Interviewer: The target is a CENP-V/GFA domain-containing protein from unclassified Betaproteobacteria.

Its sequence is: MAETRATCKRCQATMTLQSVDPVCGQHGVLKVTLLQLPALVCPNMHMRFAVPDFPALLLERLAGEDMTKVPAGEKRGLLFKHYHCGACGSKLGSGEAREDTFDFDIALKDLSPFRVELTLPLYQCPACGKEQIRSLPELRKLVAPAMAHAFEAAGLHPR

The starting minibinder is: MSSVSSEDRKSIRALVELFFYQVEPDEYDSAFEKLIKFVKKYFSPEEVELAKRFIEEYIRRRRRR

The predicted pose of the binder on its target:
């Protein structure tokens, strides 16, 4: 499944699997950093994903599994946004956010393990003191544009 | 109509770009299915319909190189 060698479609040179580090991106309040990312690289520095559907696999892993491990409040209300503490249900105000970083070790198919760091704003519940993101569904939607920025900045696009 | 925010539209457009990044035309149907499955899981029905439109735009643009 994972490729360790390929022929570069742009220059026909042999691509080999290499560890790319760091690959960083951001969208809104979400920062994404990939460490030791396995990718195919040619001598002319053209890059491809070693697994053809890697972005989809990574998005599903992060959105469906790893991000659920971040402490989170809940958004409630139909017309107006109201955020509530995930532990005690008290309203989360508009107080200061504190950035914190959550690390995830990722193993996908035949690729070498790599790390993803997510840097997110945490809000402290005024009643119970729990620090948490305001809404998992809202931050989950920022992953794709943050990853797209990271891959483009690293040169992992079909140019 | 406009229940999808500007930020959510950018998120969906980025999803289309990522899911089709290394995809050749003979794999477009598979990529479409994977993307729509993902969007149905985490986004609203309105956002699913928007994703379908963005996929059509993306494919059309690639044919106009």

All structures and binding effects discussed here are computed predictions rather than measurements.

The first round is A14→I + L15→V, in the binder's first helix. A14 touches target A144 and P145, and L15 touches target L59 and A144. What happens?

Designer: The variant is predicted to bind worse, so the starting design remains the incumbent, the best so far. I14 keeps the same partners, but V15 loses target A144, and binder L18 and Y42 lose target A148 and A63, respectively. These beta-branched side chains may seat the helix less snugly.

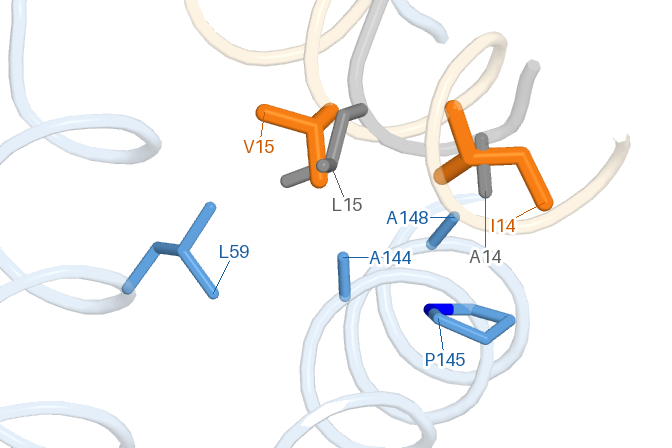
A14→I + L15→V near target L59, A144, P145 and A148, with old side chains gray, new ones orange and target residues blue. These views use one predicted model apiece and draw its polar contacts as dashes; the discussion ignores those that don't recur across predictions.

Interviewer: What about L18→N + Y42→R? L18 sits among target P55, A144, M147, A148 and F151, while Y42, in helix 2, meets target A63 and R140.

Designer: Together they are predicted to destabilize the complex severely, and no reliable binding geometry emerges. Burying a polar asparagine in a hydrophobic patch is probably costly, though either replacement could be responsible.

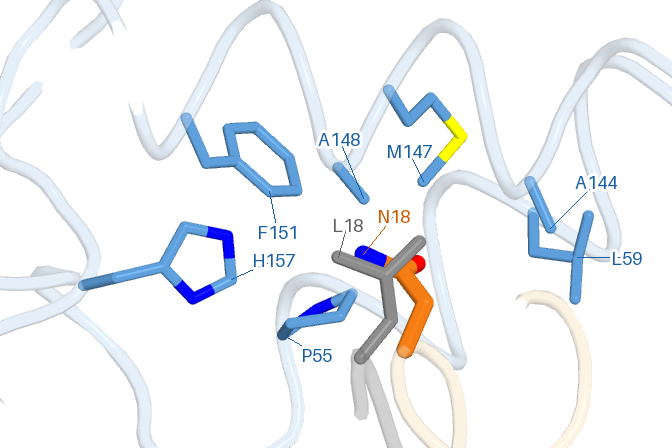
L18→N amid target P55, A144, M147, A148 and F151.

Interviewer: And D8→Y + F19→Q, in helix 1? D8 forms a salt bridge with target K141, and F19 rests against target A56 and L59.

Designer: That is expected to reduce affinity sharply, leaving the binder's placement uncertain. The cause could be the loss of the charge pair, the hydrophobic ring, or both.

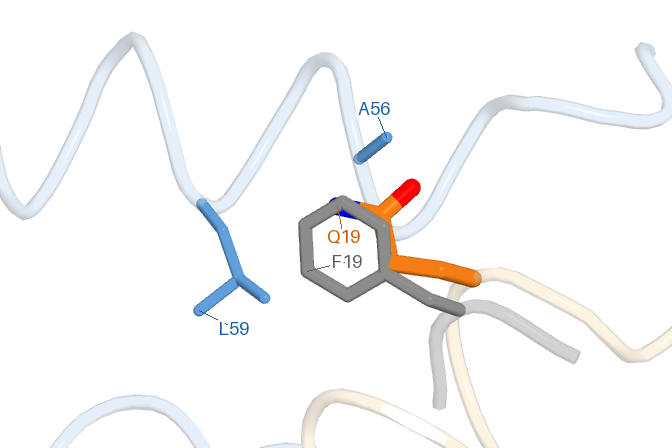
F19→Q beside target A56 and L59.

Interviewer: Next is K41→L + F43→K. K41, in helix 2, pairs with target E60, and F43, in the following loop, touches target K141.

Designer: This is predicted to be very damaging, with no dependable arrangement to inspect. Removing a salt bridge and placing lysine near a target lysine could each hurt.

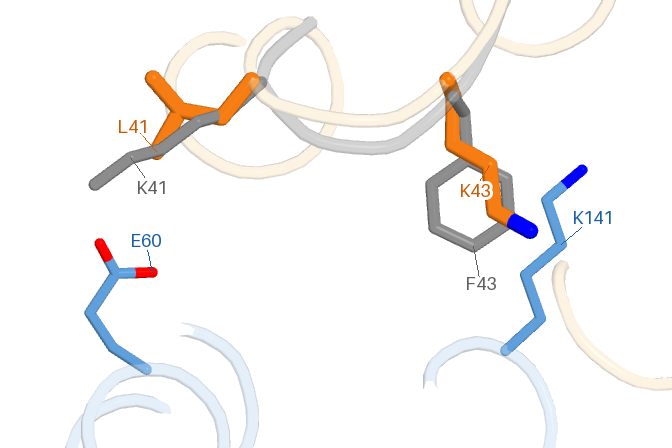
K41→L + F43→K, overlaid on the earlier design's pose, with target E60 and K141.

Interviewer: How about D8→Y + V23→A? D8 has its bridge to target K141, while loop residue V23 makes no lasting target contact.

Designer: The pair is predicted to bind better and becomes the incumbent. Y8 lies against target K141, and the backbone of A23 hydrogen-bonds to target R159. Binder K10 gains target H27, while binder Q22 loses target R48. The smaller alanine may let the loop approach, although this round cannot divide the credit. Since Y8 is acceptable here, F19→Q looks like the earlier culprit.

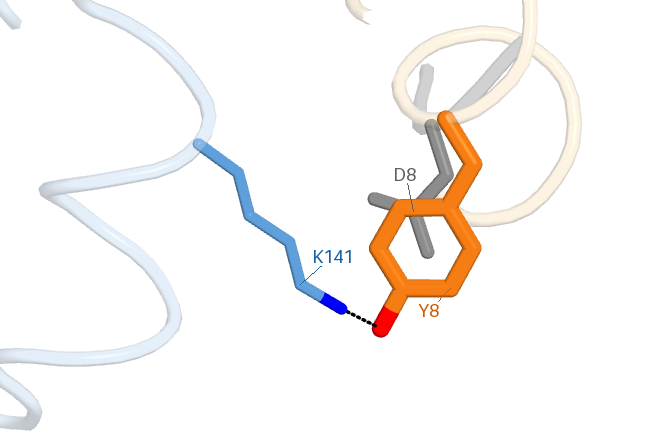
D8→Y beside target K141.

Interviewer: On that background, what does F19→T + F38→Y do? F19 contacts the target around A56 and L59, and F38, in helix 2, covers target L59, E60 and A63.

Designer: Binding is predicted to be far worse, and the binder cannot be placed with confidence. Both replacements add polarity near target L59, and threonine also removes bulk, which plausibly spoils the hydrophobic fit.

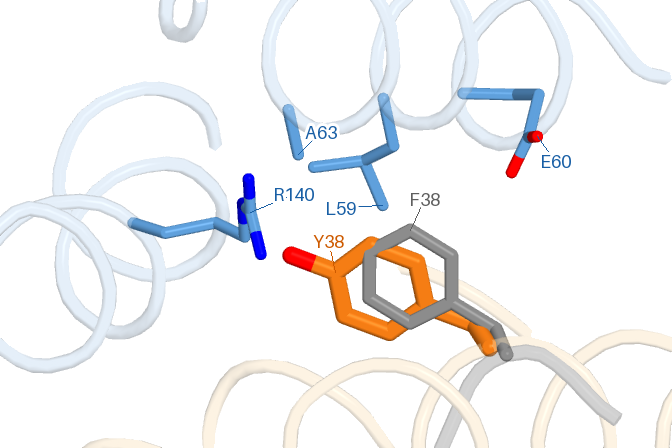
F38→Y near target L59, E60, A63 and R140.

Interviewer: What about Y42→Q alone, changing the ring that meets target A63 and R140?

Designer: It is predicted to destabilize the complex greatly, yielding no trustworthy structure. Arginine here also belonged to a much poorer variant, so the site probably needs a broad ring that flexible polar chains cannot mimic.

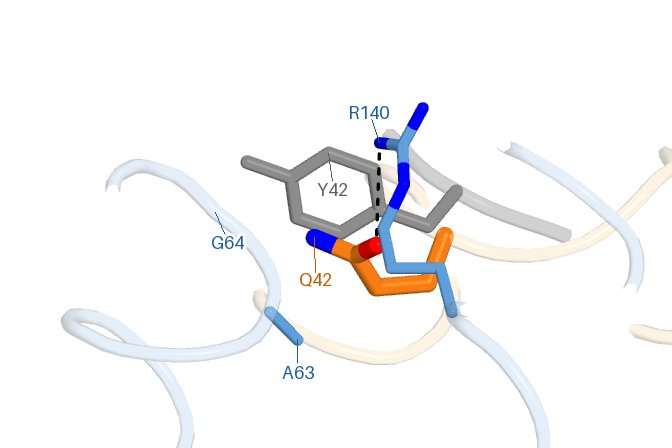
Y42→Q near target A63, G64 and R140.

Interviewer: And K34→R? This helix 2 lysine forms a salt bridge with target D53.

Designer: Arginine is expected to enhance affinity, and it joins the incumbent. R34 bridges to both D53 and E60 on the target and leans on target A56. Its longer reach and broad guanidinium group likely let it span the acidic residues.

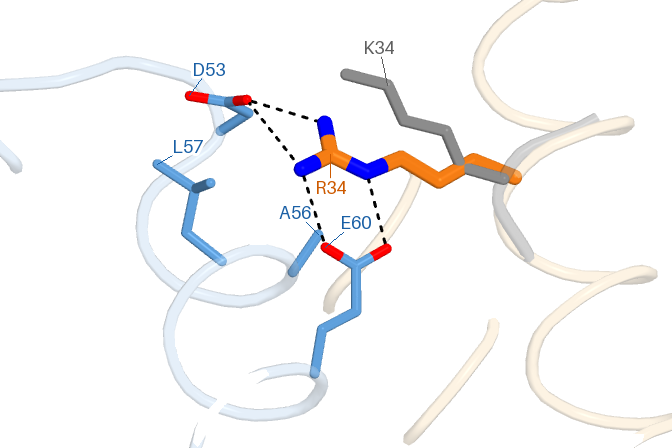
K34→R with target D53, A56, L57 and E60.

Interviewer: Now E17→R + Y21→W. E17, in helix 1, only grazes target A148. Y21, in the loop, touches target F49, L156, H157 and P158, and hydrogen-bonds to the backbone of L156 and H157.

Designer: The combination is predicted to stabilize the complex, so both carry forward. R17 forms a salt bridge with target E152. W21 keeps tyrosine's contacts, adds target P55, A148, F151 and E152, and makes a main-chain hydrogen bond with target R159. Binder Q22 also regains target R48. Complementary charge and a fuller pocket may both contribute.

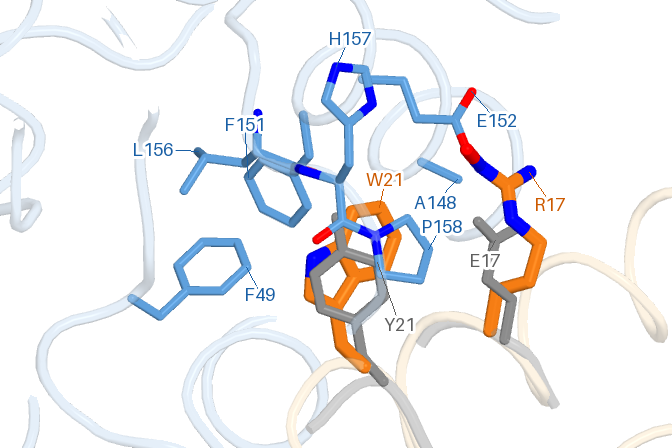
E17→R + Y21→W with target F49, A148, F151, E152 and L156 to P158.

Interviewer: What if Y8→D restores aspartate where tyrosine lies against target K141?

Designer: It is predicted to be tolerated without gain, so Y8 stays. The salt bridge returns and binder E7 hydrogen-bonds to target H27, while binder K10 and Q22 lose target H27 and R48. Either way of engaging K141 seems adequate, hinting that A23 mattered more in the earlier pair.

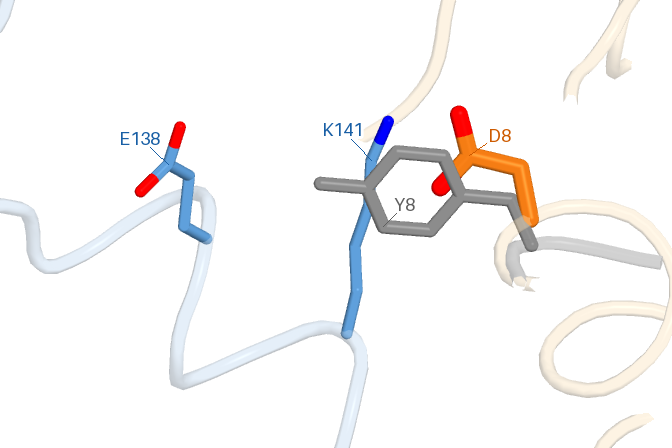
Y8→D near target E138 and K141.

Interviewer: And Y8→D + E24→S? Besides Y8's contact with target K141, this involves loop residue E24, which bridges to target K9 and R159.

Designer: Predicted affinity is essentially unchanged, and the incumbent stands. D8 pairs with target K141, while S24 has no steady partner. Small shifts along helix 1 include binder S11 gaining side contact with target K141 and binder L15 reaching target L59. Either these compensate, or E24's bridges contribute little.

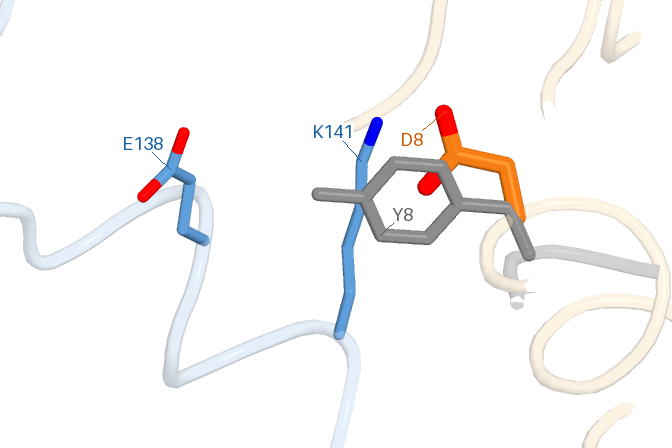
Y8→D beside target E138 and K141.

Interviewer: Then what does E24→S do by itself, given those bridges to target K9 and R159?

Designer: It is predicted to be neutral, so E24 remains. The bridges vanish and nothing replaces them. Perhaps their attraction only just repays the cost of taking the charges out of water.

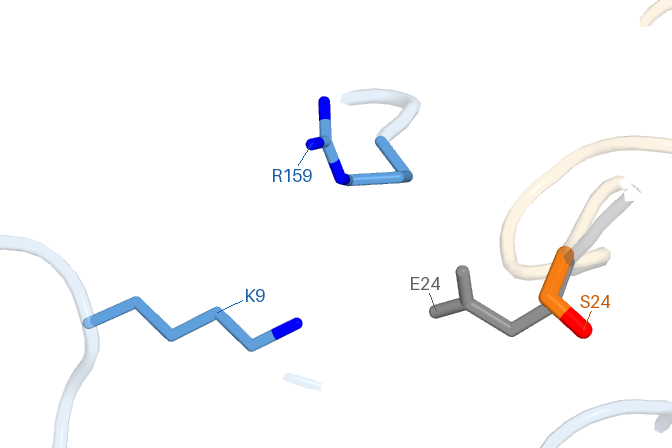
E24→S near target K9 and R159.

Interviewer: How does Y8→L + R17→F fare? Y8 touches target K141, and R17 pairs with target E152.

Designer: It is expected to reduce affinity and is not kept. L8 has no persistent contact, and F17 merely brushes target E152. Binder E7 gains target H27, and binder Q22 loses target R48. Phenylalanine cannot offer an acid a countercharge, but losing the contact at position 8 may matter too.

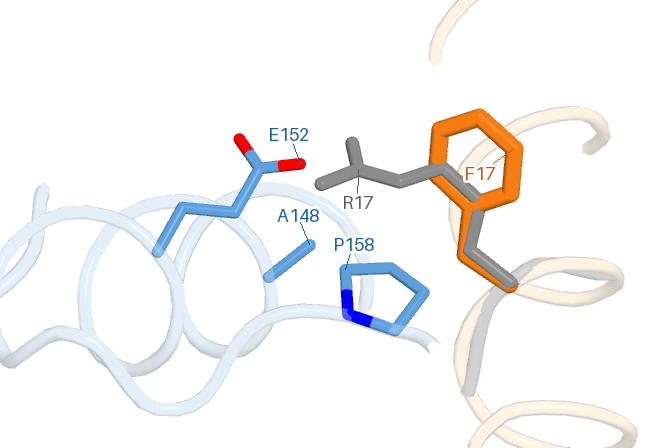
R17→F near target A148, E152 and P158.

Interviewer: What about K10→H, where the helix 1 lysine rests on target H27?

Designer: Binding is predicted to be about the same, and K10 stays. Histidine touches the same residue, suggesting that this contact does not depend on lysine's charge.

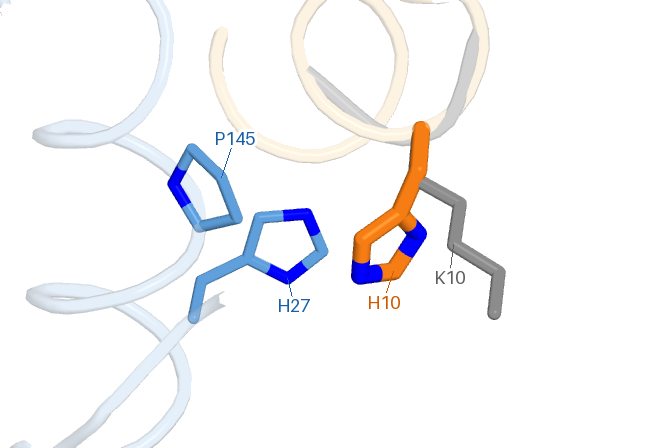
K10→H with target H27 and P145.

Interviewer: And L15→I? In the incumbent, L15 touches target A144.

Designer: That is predicted to be tolerated, with no advantage, so L15 remains. I15 trades target A144 for L59. Among other shifts, binder L18 picks up target L59 as binder F19 releases it. The hydrophobic contacts seem to redistribute around a side chain of equal size.

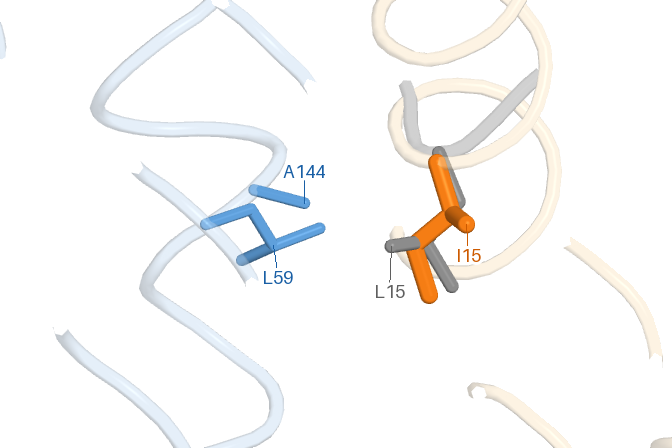
L15→I near target L59 and A144.

Interviewer: What happens with W21→Y? The tryptophan contacts target F49, P55, A148, F151, E152 and the stretch from L156 to R159.

Designer: The reversal is predicted to bind worse, so W21 is retained. Tyrosine holds only target P158. Binder L18 loses target M147, and binder Q22 loses target R48 and its hydrogen bond to target F49. This isolates a benefit of tryptophan when R17 is present, probably because the larger ring fills the pocket and steadies its neighbors.

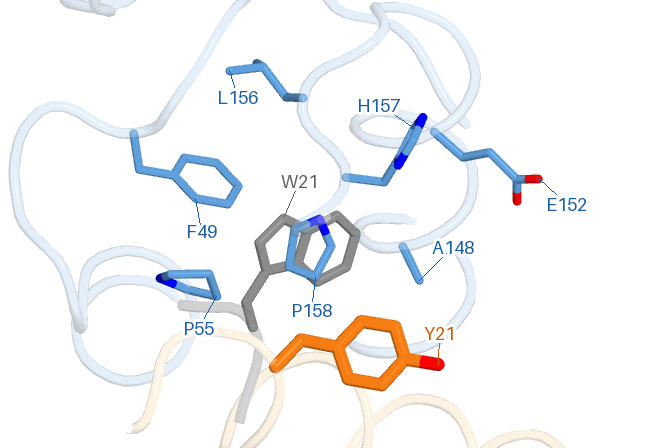
W21→Y amid target F49, P55, A148, E152 and L156 to P158.

Interviewer: And F38→R, at the ring covering target L59, E60 and A63?

Designer: It is predicted to be highly damaging. R38 touches only target E60, and binder R34 no longer nestles against target A56 and E60. New contacts elsewhere, such as binder Q22 with target R159, do not make up for it. Despite the nearby acid, this position apparently needs hydrophobic coverage.

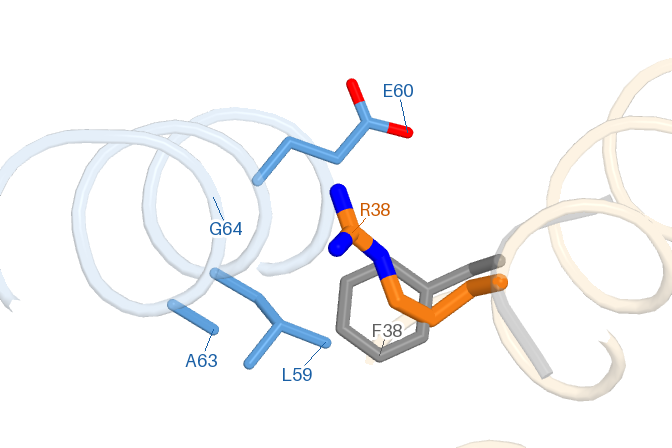
F38→R near target L59, E60, A63 and G64.

Interviewer: Which design comes out best overall?

Designer: The incumbent carrying D8→Y + E17→R + Y21→W + V23→A + K34→R. It is predicted to bind far better than the start, with a confidently modelled interface.

Its sequence is: MSSVSSEYRKSIRALVRLFFWQAEPDEYDSAFERLIKFVKKYFSPEEVELAKRFIEEYIRRRRRR

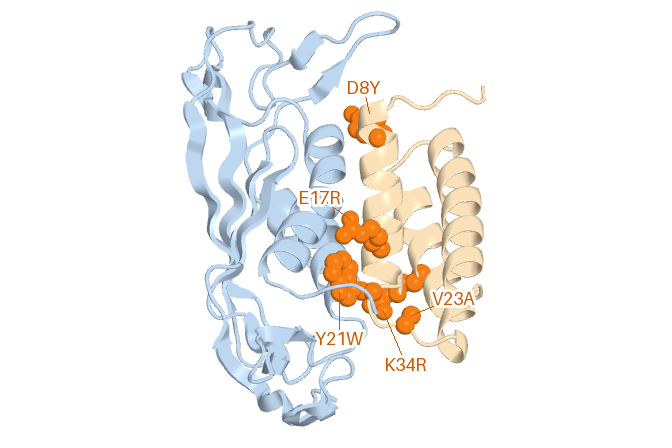
The whole final complex, with the target pale blue, the binder pale orange and side chains that differ from the start as orange spheres.

Interviewer: So what does this target want from a binder?

Designer: The predictions favor large aromatic side chains at the center: W21 in the pocket around target F49, F151 and P158, F38 over target L59 and A63, and Y42 against target A63 and R140. Hydrophobic L18 and F19 probably belong to that core, though they change only in paired replacements.

Around it, they favor arginine facing the target's acids: R34 at D53 and E60 and, less certainly, R17 at E152. A small residue at binder position 23 may help the backbone reach target R159. There is latitude elsewhere on the binder, with tyrosine or aspartate at 8, lysine or histidine at 10, leucine or isoleucine at 15, and glutamate or serine at 24.

They disfavor shrinking W21, replacing binder K41 and F43 together with leucine and lysine, and trading the core's rings and hydrophobic side chains for flexible polar or charged ones, even beside an opposite charge.